# Recognizing a β-sheet edge on a bacterial macro domain

The exposed edge of a β-sheet poses a double problem for a binder: its backbone offers hydrogen bonds only to a well-aligned partner, and that partner's side chains must fit the surfaces on either side. Here a 65-residue minibinder addressed such a site on a macro domain-containing protein from Enterobacteriaceae. All structures and effects of substitutions came from computational prediction, and none was measured.

Target sequence: MLIVTQGDITLFNVDAIVNAASTHLHRGGGVGGAIHRAAGPALLTACRTYIRQHGRIRTGDAVLTPAGHLPCRYVIHTVGPHWLFGLRARHQDKLLAKAYYQALMLARENVLQRIAFPCISTGHYFYPHERAARIAINTIIDFLAENGADMDVLCVCYNKRDFRIYQRLLAQAHKPGLVMSPPEIRRPMDM

Starting binder: MRYRLRVSSRDDPGVVYEAEADSAEELARKIDHARRVFRETGLADPSSLRIEVSTDDGRWRLRLA

Modelled complex:
């Protein structure tokens, strides 16, 4: 099931929320800052422990940590690409799709039923909002169709602009005779 | 028969779910599942949901159940 909502991702009762993370799992600002504030210090401690043991996270990868005081079991940290203002746009699209896909796979591997995503890469990473939303919706829809998962996925938009884009794209995905193509993904190792 | 489903909140128009169903039984199951998810996640009270259904004629109609 795919739901689109506007709201604060830290308030929903789900199994995991996805953090739009950096490669070093720094606390950061925006959505990441809000998640860390709601979770309390245990989340930053878990992130630092992970980095000490495993090193940095690559763009397009995902990792799972405890959620501290959040009303969920886990935080899934995924690293989206920076927008390079058209440079390597197809490569960046593949990395963004991979970030969503790896977070979903990690949720499935941990038998999580309800997952909430923020808008990845559209903040300080400057991804064009409609382009990113199309990748997000297509990746989630294709994942749910391919894996037959009993997963419920929330796309949580912080602002009304992103919510309206997601709402329109969701309606287009269910229209007869319209096919929303996923980003072309040749091989994960090409990224 | 192919059904299209749209579920939103009357009290919070910032919540949208859309789906398809190939039978009345699948449609009813998806509506019941949506009500549970909206309640359990804190998205909306099930009594405040706006449930709309479309068939092959493309017209959206409110469903009270």
């Amino acid at each position: 099931m795919l739901i689109v909502t506007q709201g604060d991702i830290t308030l929903f009762n789900v199994d995991a929320i996805v953090n739009a993370a950096s490669t070093h799992l720094h606390r950061g600002g925006g959505v990441g800052g809000a998640i860390h504030r709601a979770a309390g210090p245990a989340l930053l401690t878990a992130c630092r422990t992970y980095i000490r043991q495993h090193g940095r996270i690559r763009t397009g990868d995902a990792v799972l940590t405890p959620a501290g005081h959040l009303p969920c079991r886990y935080v899934i940290h995924t690293v989206g690409p920076h927008w390079l203002f058209g440079l390597r746009a197809r490569h960046q699209d593949k990395l963004l799709a991979k970030a969503y896909y790896q977070a979903l796979m990690l949720a499935r591997e941990n038998v999580l039923q309800r997952i909430a995503f923020p808008c990845i890469s559209t903040g300080h990473y400057f991804y064009p909002h409609e382009r990113a939303a199309r990748i997000a919706i297509n990746t989630i829809i294709d994942f749910l169709a391919e894996n037959g998962a009993d997963m419920d996925v929330l796309c949580v938009c912080y602002n009304k602009r992103d919510f309206r884009i997601y709402q329109r794209l969701l309606a287009q995905a269910h229209k007869p005779g319209l096919v929303m193509s996923p980003p072309e993904i040749r091989r994960p190792m090409d990224m | 028969m192919r059904y299209r489903l749209r579920v939103s909140s009357r009290d919070d128009p910032g919540v949208v779910y859309e789906a398809e169903a190939d039978s009345a039984e699948e449609l009813a199951r998806k509506i019941d599942h949506a009500r549970r998810v909206f309640r359990e996640t804190g998205l909306a009270d099930p009594s405040s949901l706006r449930i709309e259904v479309s068939t092959d004629d493309g017209r959206w109609r409110l469903r009270l159940a």

In the starting model, the binder's second strand paired with the target's first, through a backbone hydrogen bond from binder Val16 to target Val4. The binder's helix and following loop lay against target Met1, Ile3, Phe12 and Asn13. Each step was compared with the template, the best design up to that point.

## Leu43Arg

Leu43Arg was predicted to be strongly destabilizing for binding. Leu43, in the loop after the binder's helix, had rested against target Ile3, Thr5, Phe12 and Leu154, whereas the arginine variant could not be placed reliably. This largely nonpolar patch probably offered little compensation for stripping water from a charged group.

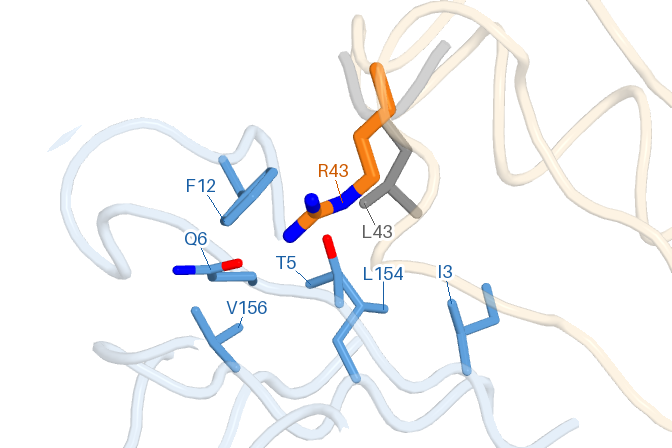
Leu43Arg laid onto the template's pose near target Ile3, Thr5, Phe12 and Leu154, with the old side chain gray, the new one orange and target residues blue. Throughout, dashed lines are the polar contacts of just the one model drawn; the text counts only contacts that most of the models share.

## Pro13Gly/Glu18Leu

Carrying Pro13Gly/Glu18Leu, the binder was expected to bind far better than the template. Loop residue Pro13 had only grazed target Phe163, and glycine made no lasting contact. On the second strand, Glu18 had lain against target Leu170, Ala171 and His174, with a backbone hydrogen bond to the histidine; leucine kept only the packing with Ala171 and His174.

Elsewhere, binder Val37 reached target Ile3 and binder Thr41 reached target Val14, while binder Gly14 lost its hydrogen bonds to target Thr5 and Gln6. Leucine may have suited the nonpolar helix face better than a carboxylate, or glycine may have relaxed the loop; their effects were not separated. This design became the template.

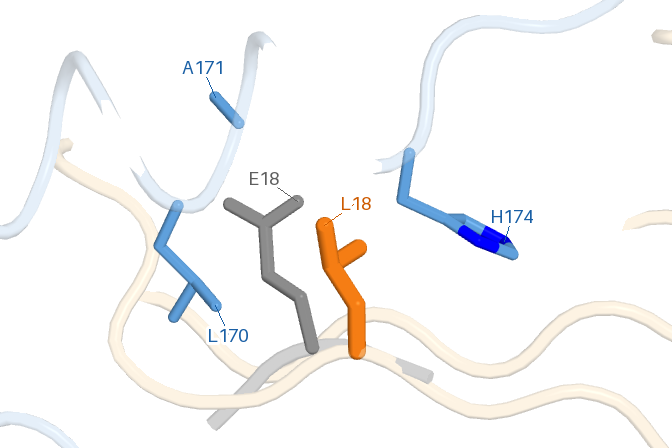
Glu18Leu beside target Leu170, Ala171 and His174.

## Tyr17Glu

Against the new template, Tyr17Glu was computed to be much worse. Tyr17, on the binder's second strand, had leaned on target Met1, and with glutamate the model found no dependable arrangement. A plausible cause was the introduction of negative charge beside the hydrophobic side chains of target Met1 and Ile3.

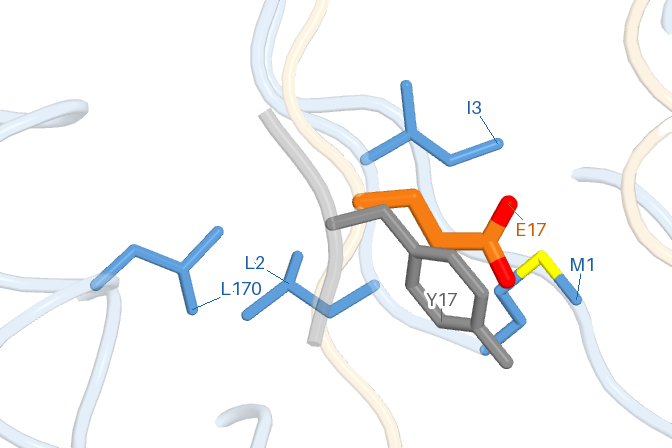
Tyr17Glu near target Met1, Leu2 and Ile3.

## Val15Arg/Phe38Tyr

Val15Arg/Phe38Tyr was severely destabilizing in the predicted complex. Strand residue Val15 had contacted target Ala171, and helix residue Phe38 had covered target Ile3; the variant's position was too uncertain to assign contacts. Arginine might have crowded the paired strands, or the tyrosine hydroxyl might have lacked a partner, and either could account for the loss.

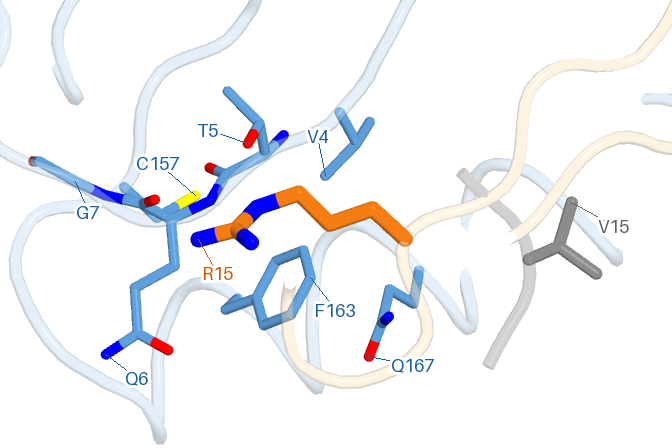
Val15Arg laid onto the template's pose near target Val4, Thr5, Phe163 and Gln167.

## Val37His

With Val37His, predicted binding was far weaker than the template's. Val37 had projected from the binder's helix onto target Met1 and Ile3, and no convincing complex emerged with histidine. The larger, polar ring probably fitted poorly where a compact aliphatic group had sat.

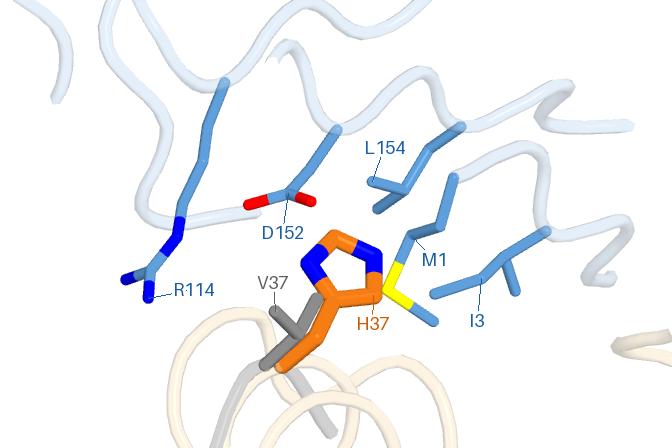
Val37His laid onto the template's pose near target Met1, Ile3 and Asp152.

## Ala19Val/Val37Ile

Ala19Val/Val37Ile was also modelled as much worse than the template. Strand residue Ala19 had merely brushed target His174, while Val37 had met Met1 and Ile3; this variant, too, lacked a reliable binding geometry. Both substitutions added bulk while remaining nonpolar, suggesting limited room at one or both positions, possibly within the binder's own fold.

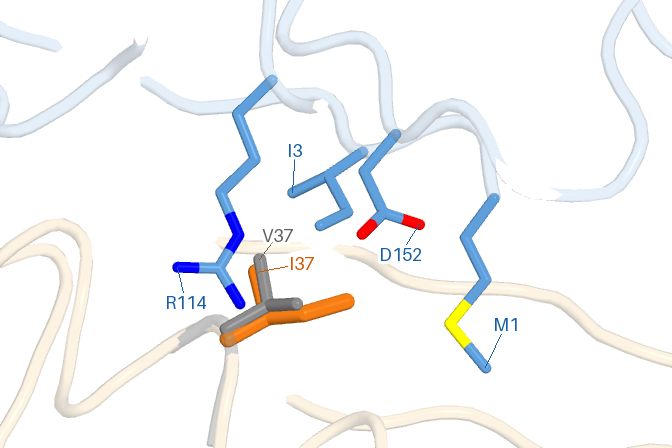
Val37Ile near target Met1, Ile3, Arg114 and Asp152.

## Leu18Asn/Ala19Gly

Leu18Asn/Ala19Gly was predicted to destabilize binding. Asn18 gave up leucine's contact with target Ala171, but touched Leu170 and His174 and hydrogen-bonded to the Leu170 backbone. Gly19 lost alanine's marginal contact with His174. Binder Ala34 gained target Met1, and binder Thr41 lost target Val14.

The new hydrogen bond evidently did not cover the costs, which may have included lost nonpolar packing and glycine's poor strand propensity.

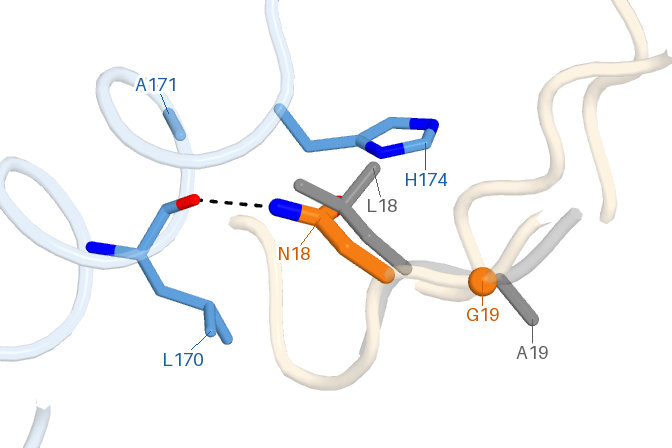
Leu18Asn/Ala19Gly beside target Leu170, Ala171 and His174.

## Gly42Phe

The binder bearing Gly42Phe was expected to bind less well than the template. Gly42, in the loop after the helix, had scarcely reached target Phe12, whereas phenylalanine lay against Thr5, Phe12 and Leu154. These added contacts did not explain the decline. The loop may have needed glycine's backbone freedom, or the ring may have competed with binder Leu43 for the same patch.

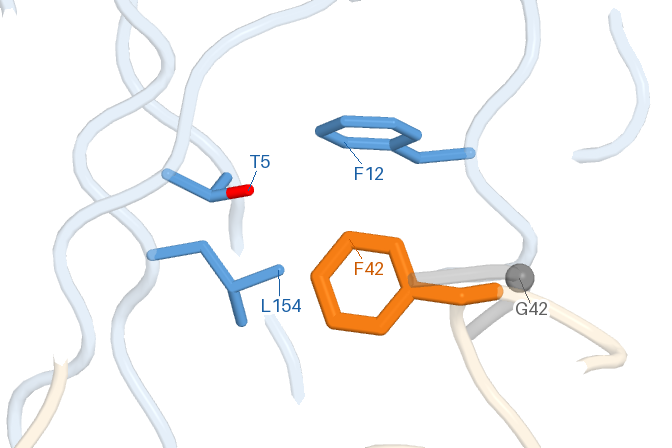
Gly42Phe beside target Thr5, Phe12 and Leu154.

## Gly14Gln/Ala34Val

Gly14Gln/Ala34Val came out worse than the template in the prediction. In the loop before the pairing strand, Gly14's backbone hydrogen bond to target Gln167 gave way to glutamine packing against Phe163 and Gln167. In the helix, Val34 firmed up alanine's faint contact with target Met1, and binder Tyr17 also gained target Ile3. The lost bond, a stiffer loop or valine's low helix propensity could each have outweighed the extra packing.

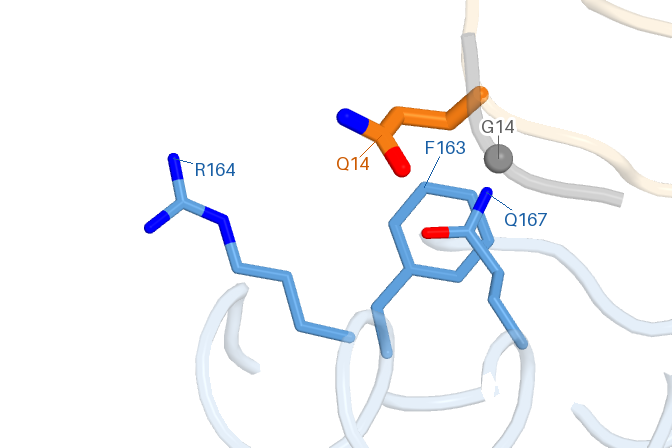
Gly14Gln near target Phe163, Arg164 and Gln167.

## Glu40Arg/Leu43Met

Glu40Arg/Leu43Met was computed to be roughly neutral for binding and was not retained. At the end of the binder's helix, Arg40 lost glutamate's packing and salt bridge with target Arg114 but kept the backbone hydrogen bond to Asn13. Met43 preserved leucine's contacts with target Ile3 and Thr5, exchanging Phe12 for Leu154. Unless the effects cancelled, the salt bridge was dispensable and another flexible hydrophobic residue could serve at position 43.

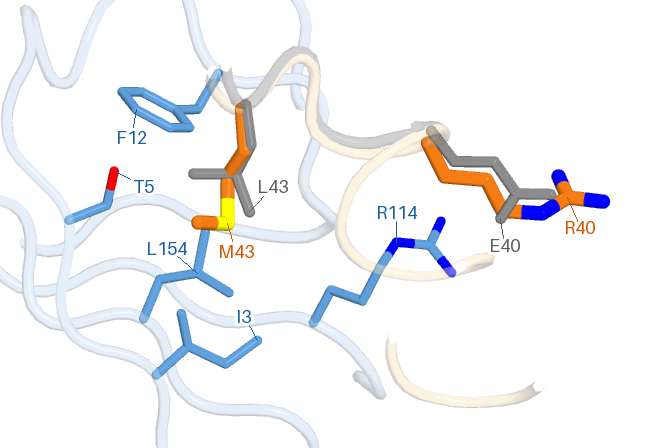
Glu40Arg/Leu43Met near target Ile3, Thr5, Phe12, Arg114 and Leu154.

## Glu20His

Carrying Glu20His, the binder was predicted to bind much like the template, which stayed unchanged. Glu20, late in the second strand, had only skimmed target His174, and histidine settled against it. A contact at the rim of the site probably buried too little surface to matter.

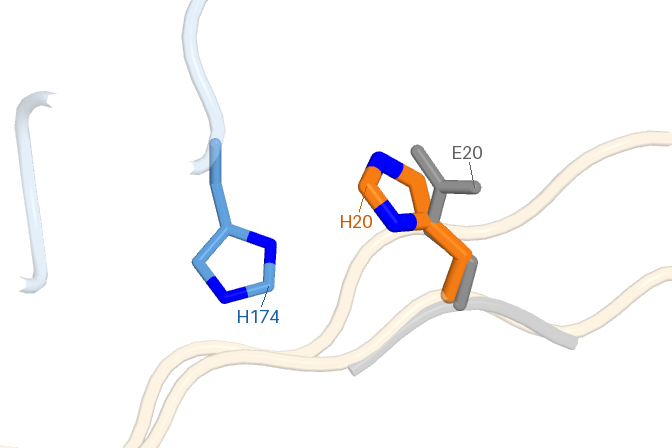
Glu20His beside target His174.

## Glu40Tyr

Relative to the template, Glu40Tyr was modelled as far worse. Tyrosine lay against target Asn13 and Arg114, but both the salt bridge and the backbone hydrogen bond to Asn13 disappeared. Binder Thr41 also lost its backbone bond to Asn13 and its contact with target Val14, although binder Tyr17 gained target Ile3.

The tolerated Arg40 variant had also lacked the salt bridge, yet retained the backbone bonds. The likelier explanation was therefore that the ring displaced the end of the helix from Asn13.

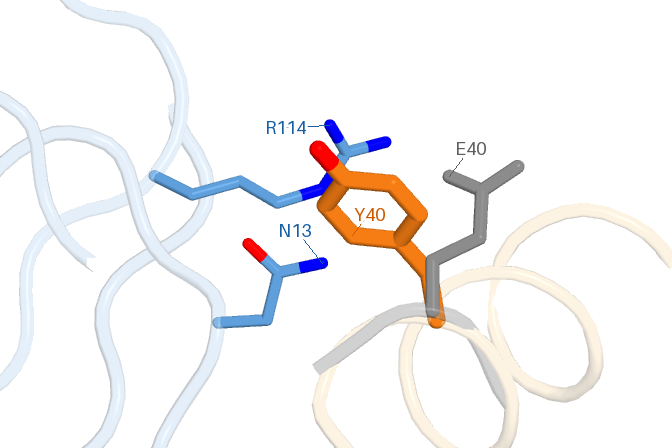
Glu40Tyr beside target Asn13 and Arg114.

## Val15Ala

Val15Ala was predicted to be strongly stabilizing for binding. The binder shifted on the target: where valine had touched Ala171 in the target's helix, alanine met Thr5 in its edge strand. Binder Val16 regained target Gln167, while binder Val37 lost target Ile3 and binder Thr41 lost target Val14. The smaller side chain may have let the strands settle together more favorably. This design became the template.

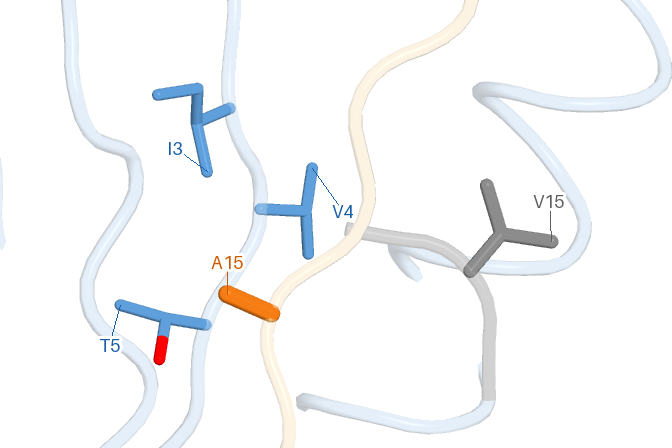
Val15Ala near target Ile3, Val4 and Thr5, with the earlier binder laid onto the new pose.

## Tyr17Ser

With Tyr17Ser, expected binding was about equal to that of the new template, and the substitution was not kept. Serine gave up tyrosine's contact with target Met1, but touched Ile3 and hydrogen-bonded to the Leu2 backbone. Binder Ala34 gained target Met1, while binder Glu20 lost the hydrogen bond and packing with target His174 that it had in this template. The ring thus seemed replaceable, pointing to charge as glutamate's earlier liability, although the templates differed.

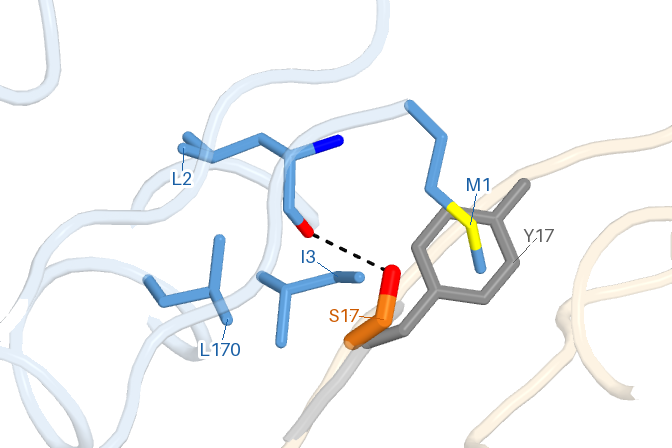
Tyr17Ser near target Met1, Leu2 and Ile3.

## Val16Ser

Val16Ser was computed to be worse than the template. Serine preserved the backbone hydrogen bond to target Val4 but lost valine's packing against Gln167 and Leu170. Binder Glu20 left target His174, binder Leu18 gained a backbone bond to that histidine, and binder Arg36 approached the like-charged target Arg114. Strand pairing apparently worked best when a nonpolar side chain also filled the space beside the target's helix.

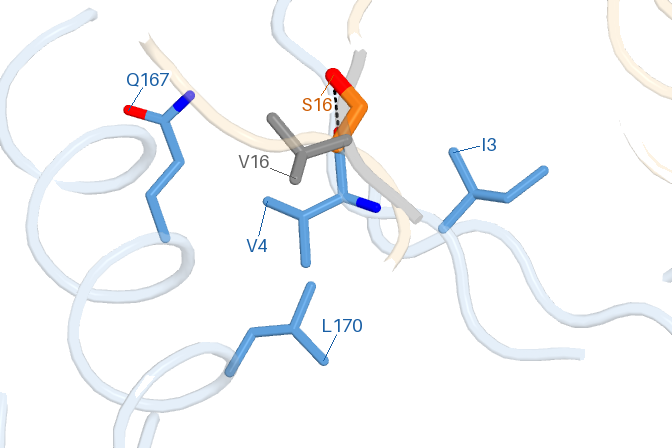
Val16Ser near target Val4, Gln167 and Leu170.

## The resulting design

The best design combined Pro13Gly, Val15Ala and Glu18Leu. Its interface was modelled with confidence, and its predicted binding was far better than that of the starting binder.

Final binder: MRYRLRVSSRDDGGAVYLAEADSAEELARKIDHARRVFRETGLADPSSLRIEVSTDDGRWRLRLA

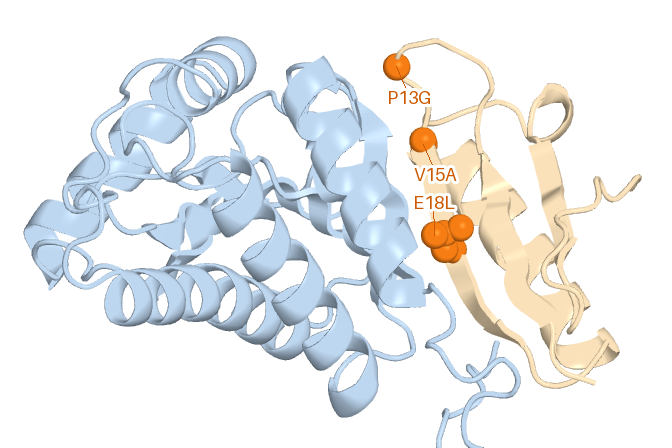
The final complex, with the target pale blue, the binder pale orange and the side chains that differ from the start as orange spheres.

## What the site asks of a binder

The predictions favored a strand paired with target Val4, carrying a small residue at binder position 15 and nonpolar side chains toward the target's helix: valine at 16 against Gln167 and Leu170 and, less certainly, leucine at 18 against Leu170, Ala171 and His174. Position 17 accepted tyrosine or serine, and position 20 glutamate or histidine.

On the other face, they favored compact Val37 against target Met1, Phe38 over Ile3, and leucine, or perhaps methionine, at 43 on the patch around Ile3, Thr5, Phe12 and Leu154. Backbone hydrogen bonds from binder positions 40 and 41 to target Asn13 appeared to matter more than the salt bridge to Arg114. Glycine was preferred at 42, and possibly at 13 and 14.

The predictions disfavored charge beside the hydrophobic patches, as with Glu17 and Arg43, serine at 16, and rings at 37, 40 and 42. Added contacts alone were a poor guide to predicted binding.